# Reworking a minibinder on the 2'-5' RNA ligase of Methylovirgula

The surface covered by this binder is mostly greasy, with polar edges. At its center lie two helical stretches of the target, one running from Ile4 to Leu11 and the other from Ser92 to Ala103, with Tyr96 exposed on the second. To one side is the strand from Leu208 to Pro213, which brings a positive charge at Arg211. Loops around Met16 and Arg89 complete the site. The target is a 2'-5' RNA ligase from Methylovirgula sp. 4M-Z18, and the binder is an 89-residue minibinder.

Target sequence: MFSICSILQVLGNRTMQVAAQQSFDFGETFSERPKNAERLFFAILLDAVTAHQVNRAGHRFVTAKGLAGRLHEPERLHISLHHVADLPRLRSKPIYAAGLAAAAVSQRPFEVTLNVIKSFGGIPRRGLRRLQYPLILPAESASLASFQARLGTAMVGTGLRASGHVVPHITLLYGDAPVAAEAIEPISFTVRDFVLVHSLRGLSRYELIGRWPLRA

Starting binder sequence: MSEEEFRRFFEDVLKKLSELDPSDPEEVRELFREIRDFLEKLSKNLKFEIHLFSSSGPSSFNIVRADDGVVFVWLTSPNANMMVRIRPP

Here is the predicted structure of the unmutated complex.
């Protein structure tokens, strides 16, 4: 008879049945791995149709402007909601607290419209001599801001820290020059769930820990 | 017990969860008893918690193992969501 310890070791940290479950690159790469490489954060993922629309809009813009940089694959597109933890090892306590916080949030599905493309200001990147400029689509809305705040309150209620203020956005690439804000043909989608992500910083890989639907 | 047998048990739990009336305490107790009996068959010294949530969504489940040996089973269904936390002895 297998012991539960043997069964648990074989199962590992992989998810077995989630349509959005996959390893993908959030665009963060390091020459050496950071000390606390196990990152947990909440995010909204894009459905495949919307992700491909966004990717195509990004390609058109990059081509029209002659921009350098590699666009993220559609499967990597997301909106970050909250940082949860950076850990030397993946401990269960932050996962449990995050899961309880996520389950406590009551939020109806809401619309997001992406209609602007621009750069954020330059950021240093470890291992590179020059600044990098995230090319992004802002995703601000009253509903998203309210949802982010409710999730933050629930996180505090379970003993986690809520993230500081971050403008909600989708990152398309990290470029070598800033880009002024410009209108794009609007892309709209409905946020119907959100996820807890486990990322290995420096290896550009992550797994989905859990998914919580928004109530209809 | 094999990994496949473990997964199949929780796939069956997901089906039952999708048919559950979460406001009926007898149905909830019976489902919890089935899970307890299964986990106790694996090891009598396991500690676990079963959380039932009123939120709902399309059917799915995930199994996640943390580096401290704890396993989470996350179940989403149209009628209720469930999380099972399984701690090593």
């Amino acid at each position: 008879m297998f012991s539960i310890c043997s069964i648990l070791q074989v199962l590992g940290n992989r998810t077995m049945q989630v349509a959005a479950q996959q390893s993908f690159d959030f665009g963060e790469t390091f020459s050496e791995r950071p000390k606390n490489a196990e990152r947990l954060f909440f995010a909204i993922l894009l459905d495949a149709v919307t992700a491909h629309q966004v990717n195509r809009a990004g390609h058109r813009f990059v081509t029209a402007k002659g921009l350098a940089g590699r666009l993220h694959e559609p499967e990597r597109l997301h909106i970050s909601l909250h940082h949860v933890a950076d850990l030397p090892r993946l401990r269960s306590k932050p996962i449990y607290a995050a899961g309880l916080a996520a389950a406590a949030v009551s939020q109806r599905p809401f619309e997001v419209t992406l209609n602007v493309i621009k750069s954020f200001g330059g950021i240093p990147r470890r291992g590179l001599r020059r600044l990098q400029y995230p090319l992004i689509l802002p995703a601000e809305s009253a509903s998203l801001a309210s949802f982010q705040a409710r999730l933050g309150t629930a996180m505090v209620g379970t003993g986690l820290r809520a993230s500081g203020h971050v403008v909600p956005h989708i990152t398309l690439l990290y470029g070598d020059a800033p880009v002024a804000a410009e209108a794009i043909e609007p892309i709209s989608f409905t946020v119907r769930d959100f996820v807890l992500v486990h990322s290995l910083r420096g290896l550009s890989r992550y797994e989905l820990i859990g998914r919580w639907p928004l109530r209809a | 017990m094999s990994e496949e047998e473990f997964r199949r048990f929780f796939e069956d739990v997901l089906k039952k969860l999708s048919e559950l009336d979460p406001s009926d305490p007898e149905e909830v107790r019976e489902l919890f008893r089935e899970i307890r009996d299964f986990l106790e068959k694996l090891s009598k010294n396991l500690k676990f918690e079963i959380h039932l949530f009123s939120s709902s969504g399309p059917s799915s489940f995930n199994i996640v193992r943390a580096d401290d040996g704890v396993v989470f089973v996350w179940l989403t269904s149209p009628n209720a969501n469930m999380m099972v936390r399984i701690r090593p002895p």

In the starting model, the binder's first helix set Phe6 against the target's Ile7 and Leu11. Its strands carried most of the remaining contacts, including Phe72 and Trp74 over the second target helix and Asp67 beside Arg89 and Leu90. All structures and binding changes described here were computed by a model; none was measured.

## Lysine 44 to proline

Lys44 sits in a binder loop and had no lasting contact with the target. The sequence containing proline 44 was predicted to bind the target more loosely. Pro44 made no contact either, but two were lost elsewhere: the backbone hydrogen bond from the binder's Pro58 to the target's Arg211, and the packing of Arg65 on Gln9. Proline stiffens the backbone, which may have disturbed the loop, though the contacts do not show this directly. Lys44 stayed.

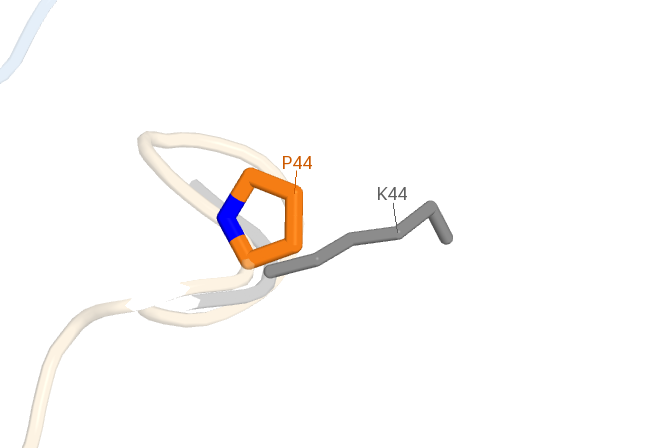
Close-up of lysine 44 to proline, with the old side chain in gray and the new one in orange; target residues are colored blue in these views, but none is close enough to be drawn here. Here and below, any dashes link polar atoms that lie close in one sampled model; the text follows the consensus of the predictions, so the two can differ.

## Arginine 65 to proline

Arg65, on the binder's second strand, lay across the target's Leu8, Gln9 and Gly12. The predicted binding call for arginine 65 to proline was weakened relative to the current lead. Pro65 touched only Gly12, and the Pro58 backbone hydrogen bond to Arg211 was lost again. The likely reason is size: proline is too short to cover what the long arginine side chain had covered. The arginine was kept.

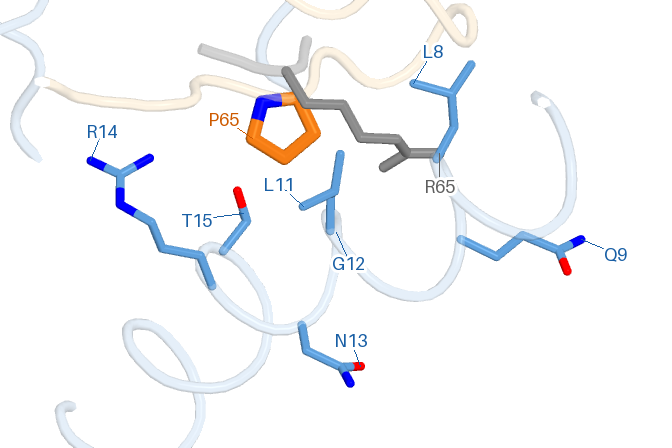
Close-up of arginine 65 to proline, with target residues Leu8, Gln9, Leu11, Gly12, Asn13, Arg14 and Thr15.

## Alanine 66 to leucine with phenylalanine 72 to leucine

These two positions are on neighboring binder strands. Ala66 rested on the target's Ser92, while Phe72 covered Ser92, Ile95 and Tyr96. There was reason to expect, from the model, that the two substitutions together make binding to the target much weaker. The new side chains could not be placed reliably, so their contacts cannot be read. Leucine may be too bulky at 66, or a poor stand-in for the aromatic ring at 72; the pair does not say which. Neither was carried forward.

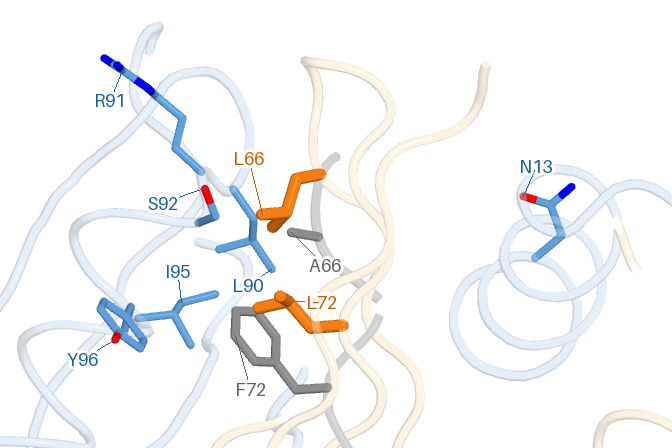
Close-up of alanine 66 to leucine and phenylalanine 72 to leucine, with target residues Asn13, Leu90, Arg91, Ser92, Ile95 and Tyr96.

## Leucine 46 to valine with arginine 85 to methionine

Leu46, in a loop, touched the target's Ile4. Arg85, on the fourth strand, lay against Tyr96. If this double variant were tested, the prediction is that it should come out about level with the current lead. Val46 lost its hold on Ile4, while Met85 still covered Tyr96. The pose shifted, and Glu49 took over the hydrogen bond to Tyr96 as His51 lost both its bond and its packing there. Methionine is long enough to replace arginine's packing, which may be why little changed. The lead was left as it was.

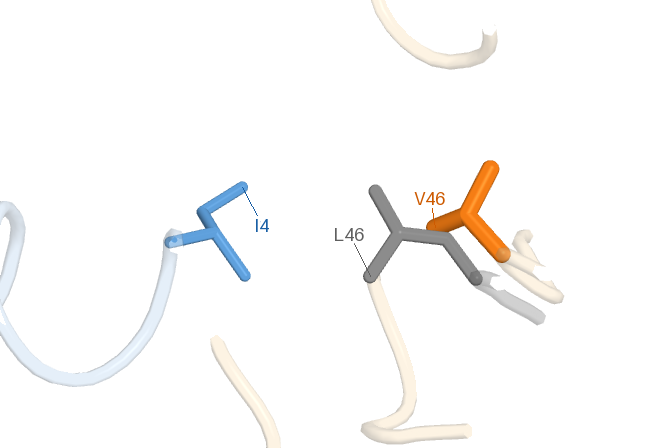
Close-up of leucine 46 to valine, with target residue Ile4.

## Serine 60 to glutamate with valine 64 to threonine

Both positions are on the second strand. Ser60 only grazed the target's Arg211, and Val64 packed against Ile209. With both substitutions in place, the target was predicted to be engaged better than by the current lead. Glu60 formed a salt bridge with Arg211, and Thr64 kept its contact with Ile209, although the Pro58 backbone hydrogen bond was lost. Pairing a negative charge with Arg211 is the plausible source of the gain, but the two changes were not separated. The current lead now carried Glu60 and Thr64.

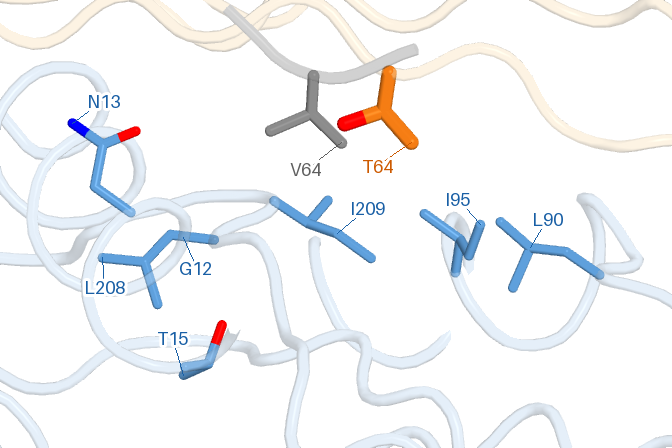
Close-up of valine 64 to threonine, with target residues Gly12, Asn13, Thr15, Leu90, Ile95, Leu208 and Ile209.

## Asparagine 62 to valine

Asn62, between those two positions, made glancing contact with the target's Leu208, Ile209 and Gly210. Against the current lead, the valine 62 variant was predicted to lose heavily on affinity. Yet Val62 packed more firmly on Ile209, and Ser55 gained a contact with Arg215, while Thr76 let go of Pro213. The contacts therefore do not account for so large a loss. Valine does give up asparagine's polar amide, which may matter here. Asn62 was retained.

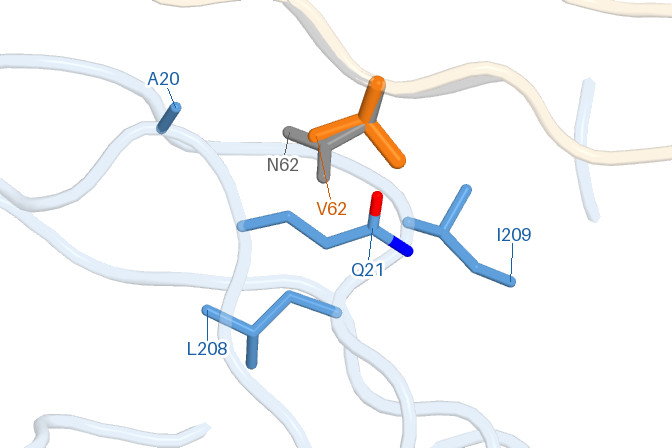
Close-up of asparagine 62 to valine, the old binder laid onto the new pose, with target residues Ala20, Gln21, Leu208 and Ile209.

## Proline 58 to tryptophan

In the current lead, Pro58 sat in its loop without a steady partner on the target. The sequence containing tryptophan 58 was predicted to bind the target more loosely. This happened even though Trp58 reached Asp193, Arg211 and Pro213. More contact did not mean better predicted binding; fitting so large a side chain into the loop may have cost more than it returned. The proline stayed.

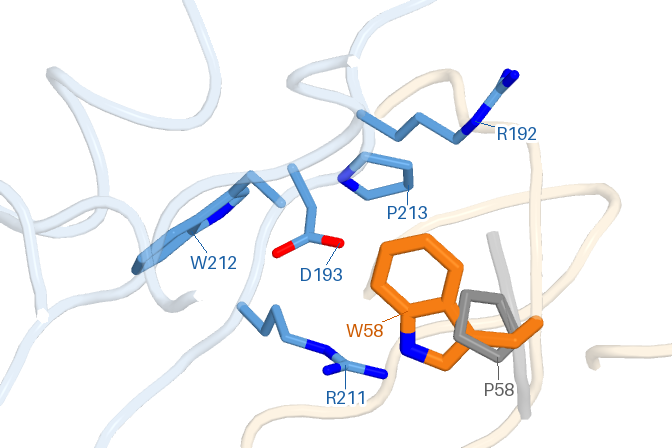
Close-up of proline 58 to tryptophan, the old binder laid onto the new pose, with target residues Arg192, Asp193, Arg211, Trp212 and Pro213.

## Phenylalanine 53 to asparagine

Phe53, on the first strand, packed against the target's Ala103. The predicted binding call for phenylalanine 53 to asparagine was improved relative to the current lead. Asn53 only brushed Ala103, but the pose shifted: Phe6 gained Leu8, Pro58 touched Arg211, and Thr76 moved from Pro213 to Arg211. The local contact shrank, so any benefit probably came from this resettling, or from removing a large greasy ring that was poorly used. Asn53 joined Glu60 and Thr64 in the current lead.

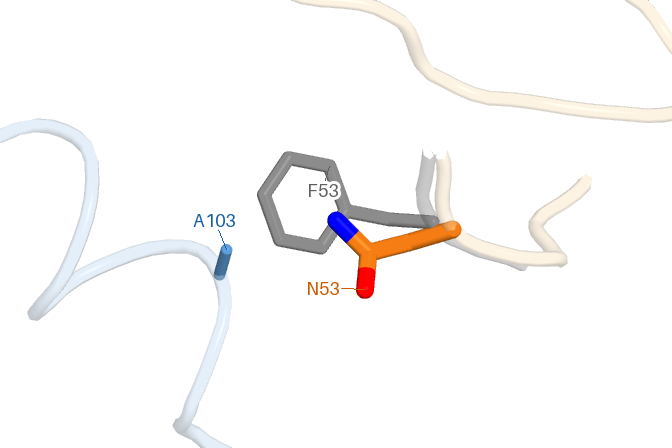
Close-up of phenylalanine 53 to asparagine, the old binder laid onto the new pose, with target residue Ala103.

## Arginine 85 to lysine

Arg85 still lay against the target's Tyr96. There was reason to expect, from the model, that lysine 85 makes binding to the target neither clearly stronger nor clearly weaker. Lys85 packed on Tyr96 as well, and Glu49 again took the hydrogen bond to Tyr96 while His51 lost its contacts there. Lysine, like arginine, has a long, flexible side chain, which probably suffices to cover the ring. The lead did not change.

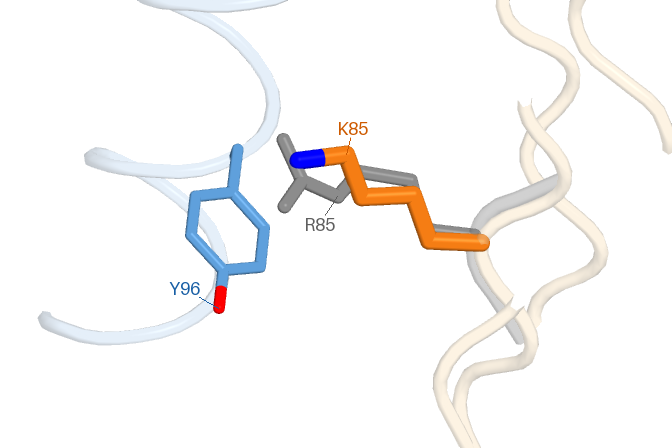
Close-up of arginine 85 to lysine, with target residue Tyr96.

## Threonine 64 to valine with aspartate 67 to tryptophan

Thr64 packed on the target's Ile209. Asp67, in a loop, touched Arg89 and Leu90, and both its backbone and its side chain hydrogen-bonded to the backbone of Leu90, despite the like charge of Glu38 nearby. If this double variant were tested, the prediction is that it should come out behind the current lead. Val64 held on to Ile209. Trp67 kept Arg89 and the backbone pairing, but lost the side-chain hydrogen bond and the packing on Leu90. Phe6 also lost Leu8, and His51 its packing on Tyr96. Tryptophan cannot replace aspartate's charged, hydrogen-bonding group, a likely reason, though the pair was not split. Thr64 and Asp67 remained.

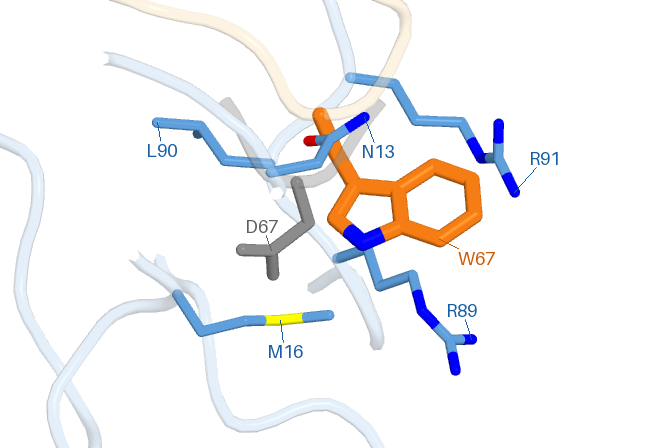
Close-up of aspartate 67 to tryptophan, with target residues Asn13, Met16, Arg89, Leu90 and Arg91.

## Leucine 46 to glutamate

In the current lead, Leu46 had no lasting contact with the target. With glutamate 46 in place, the target was predicted to be engaged worse than by the current lead. Glu46 made no contact either; the visible losses were Phe6 from Leu8 and Thr76 from Arg211. A charge near the greasy end of the target's first helix may be unwelcome, but the contacts give only indirect support. The leucine was kept.

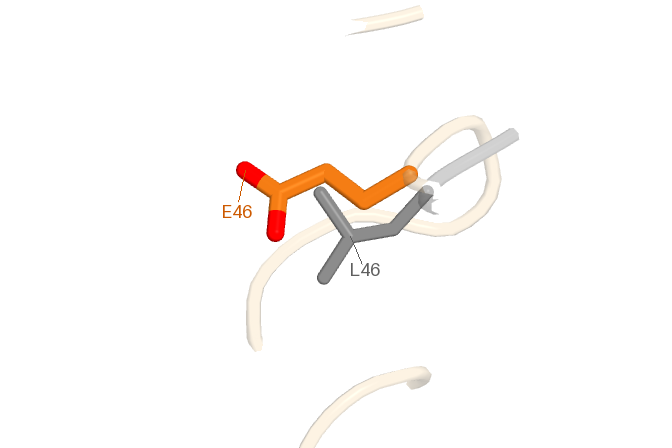
Close-up of leucine 46 to glutamate, the old binder laid onto the new pose; no target residue is close enough to be drawn.

## Valine 71 to phenylalanine

Val71, on the third strand, also had no steady contact in the current lead. Against that lead, the phenylalanine 71 variant was predicted to lose on affinity. Phe71 packed on the target's Leu8 and Leu11, and Glu49 gained a hydrogen bond to Tyr96, but Phe6 lost Leu8. The larger ring may simply have crowded out Phe6, leaving no net benefit. Val71 stayed.

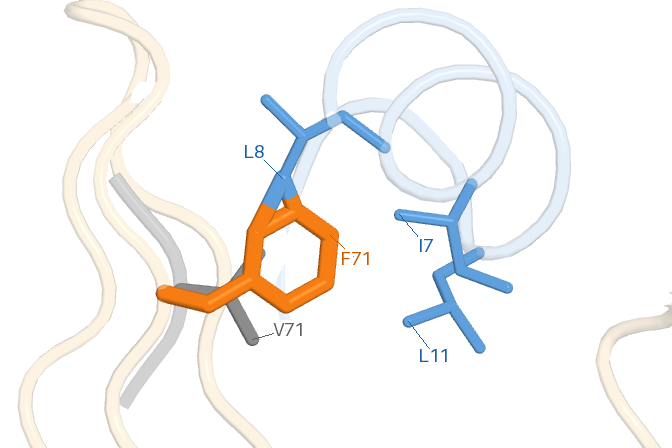
Close-up of valine 71 to phenylalanine, with target residues Ile7, Leu8 and Leu11.

## Histidine 51 to isoleucine with arginine 85 to tyrosine

His51, on the first strand, packed on and hydrogen-bonded to the target's Tyr96, which Arg85 also covered. The sequence containing isoleucine 51 and tyrosine 85 was predicted to bind the target more loosely. Ile51 merely skimmed Leu100, Tyr85 stayed on Tyr96, Glu49 both bonded to and packed on that residue, and Phe6 lost Leu8. Isoleucine's side chain cannot hydrogen-bond, but that is at best a partial reason: the lysine 85 variant also lost the His51 bond and came out about level. Neither substitution was adopted.

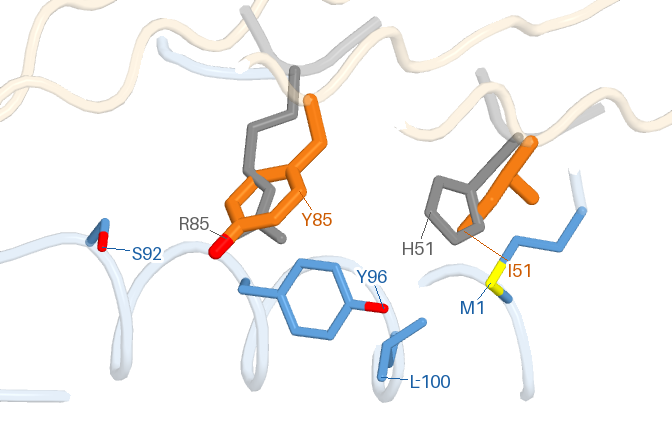
Close-up of histidine 51 to isoleucine and arginine 85 to tyrosine, with target residues Met1, Ser92, Tyr96 and Leu100.

## Asparagine 81 to alanine

Asn81, on the fourth strand, used its side chain to hydrogen-bond to the backbone of the target's Arg211. The predicted binding call for asparagine 81 to alanine was strongly weakened relative to the current lead. Ala81 touched nothing steadily, Glu60 and Thr76 lost packing on Arg211, and Phe6 lost Leu8. Alanine cannot make the hydrogen bond, which probably loosened the hold around Arg211. Asn81 was retained.

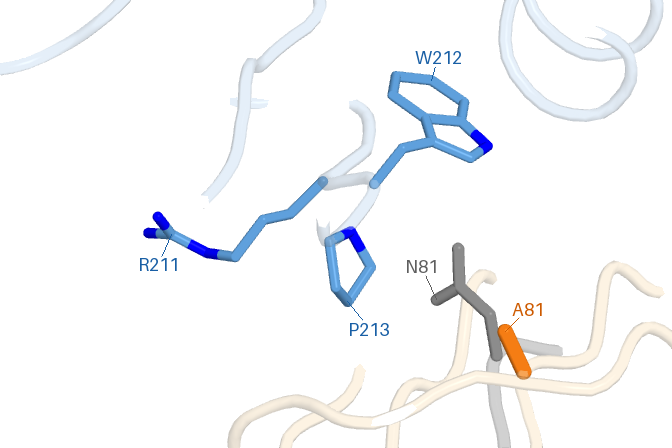
Close-up of asparagine 81 to alanine, with target residues Arg211, Trp212 and Pro213.

## Tryptophan 74 to phenylalanine

Trp74, on the third strand, spanned the groove between the target's second helix and its strand, touching Ile95, Ile209, Gly210 and Trp212. There was reason to expect, from the model, that phenylalanine 74 makes binding to the target stronger. Phe74 kept all four contacts and added Gly99. Around it, His51 reached Leu100, Asn62 settled on Ile209 and Met83 met Gly99, while Pro58 lost Arg211. A smaller aromatic ring probably fits this site more closely. The current lead now carried Asn53, Glu60, Thr64 and Phe74.

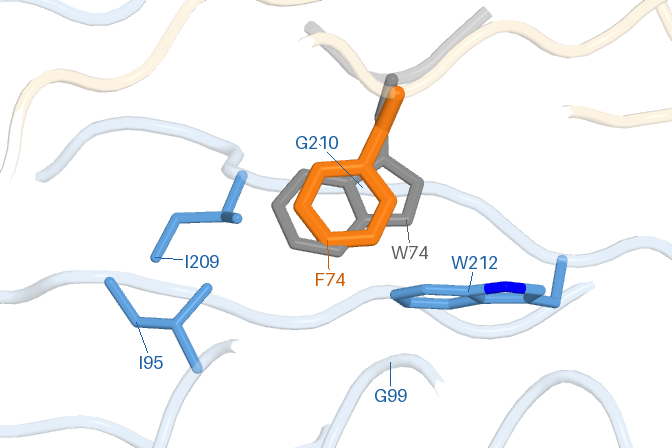
Close-up of tryptophan 74 to phenylalanine, with target residues Ile95, Gly99, Ile209, Gly210 and Trp212.

## Arginine 85 to methionine

Arg85 again lay on the target's Tyr96. If methionine 85 were tested alone, the prediction is that it should come out about level with the current lead. Met85 still covered Tyr96. Glu3 gained Val10, and Phe6 and Leu42 gained Ile7, while His51 lost its contacts with Tyr96 and Met83 lost Gly99. Gains and losses may roughly cancel, and a long side chain without charge again seems enough at this position. The arginine stayed.

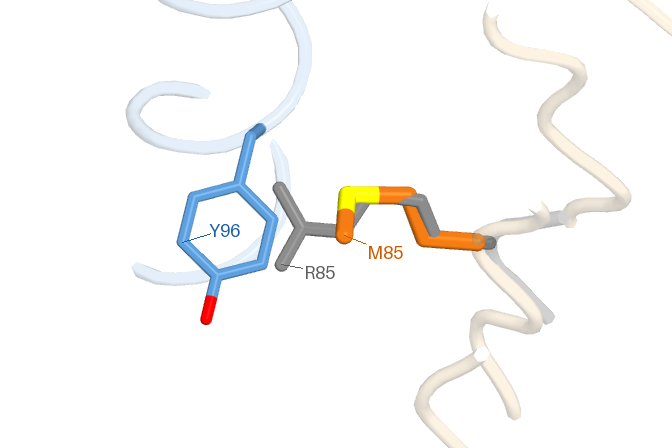
Close-up of arginine 85 to methionine, with target residue Tyr96.

## The best design

The overall best was the lead carrying phenylalanine 53 to asparagine, serine 60 to glutamate, valine 64 to threonine and tryptophan 74 to phenylalanine. It was predicted to bind far better than the starting design, with a confidently modelled interface.

Best binder sequence: MSEEEFRRFFEDVLKKLSELDPSDPEEVRELFREIRDFLEKLSKNLKFEIHLNSSSGPSEFNITRADDGVVFVFLTSPNANMMVRIRPP

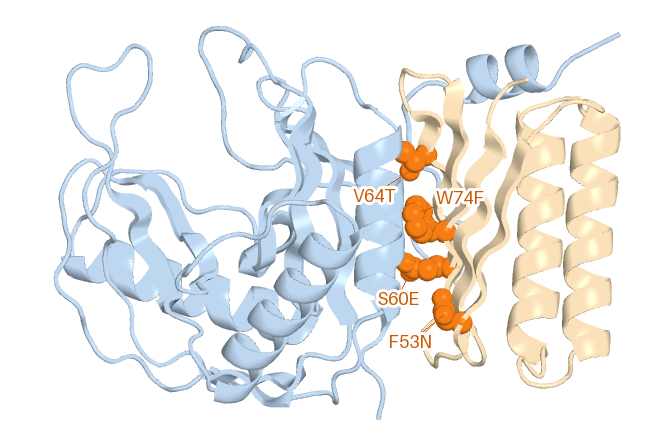
The whole final complex, with the target in pale blue, the binder in pale orange and the side chains that differ from the start as orange spheres.

## What this target wants from a binder

The predictions favor an aromatic side chain of moderate size at binder position 74, where phenylalanine serves the groove lined by Ile95, Gly99, Ile209 and Trp212 better than tryptophan. Phe72 and the small Ala66 are best left alone, since changing both to leucine was costly, although the blame cannot be divided.

Around the target's Arg211, they favor charge and hydrogen bonding. Glu60 offers a salt bridge, though its benefit was seen only together with Thr64. Asn81 appears important: removing its side chain was costly, even though in the final model it is Thr76 that hydrogen-bonds to the Arg211 backbone. Asn62 should stay polar, and Asp67 is worth keeping for its bonds to Leu90, with the caution that it was changed only alongside Thr64.

Over Tyr96, position 85 is forgiving: arginine, lysine and methionine came out about level, while tyrosine was tried only in a losing pair. Position 46 seems to tolerate valine but not glutamate.

What to avoid is bulk added for the sake of contact. Tryptophan 58, phenylalanine 71 and valine 62 all touched more of the target and were still predicted to bind worse, while asparagine 53 touched less and was predicted to bind better. Proline was unfavorable at both 44 and 65. The predictions reward fit and well-matched polar groups over sheer contact.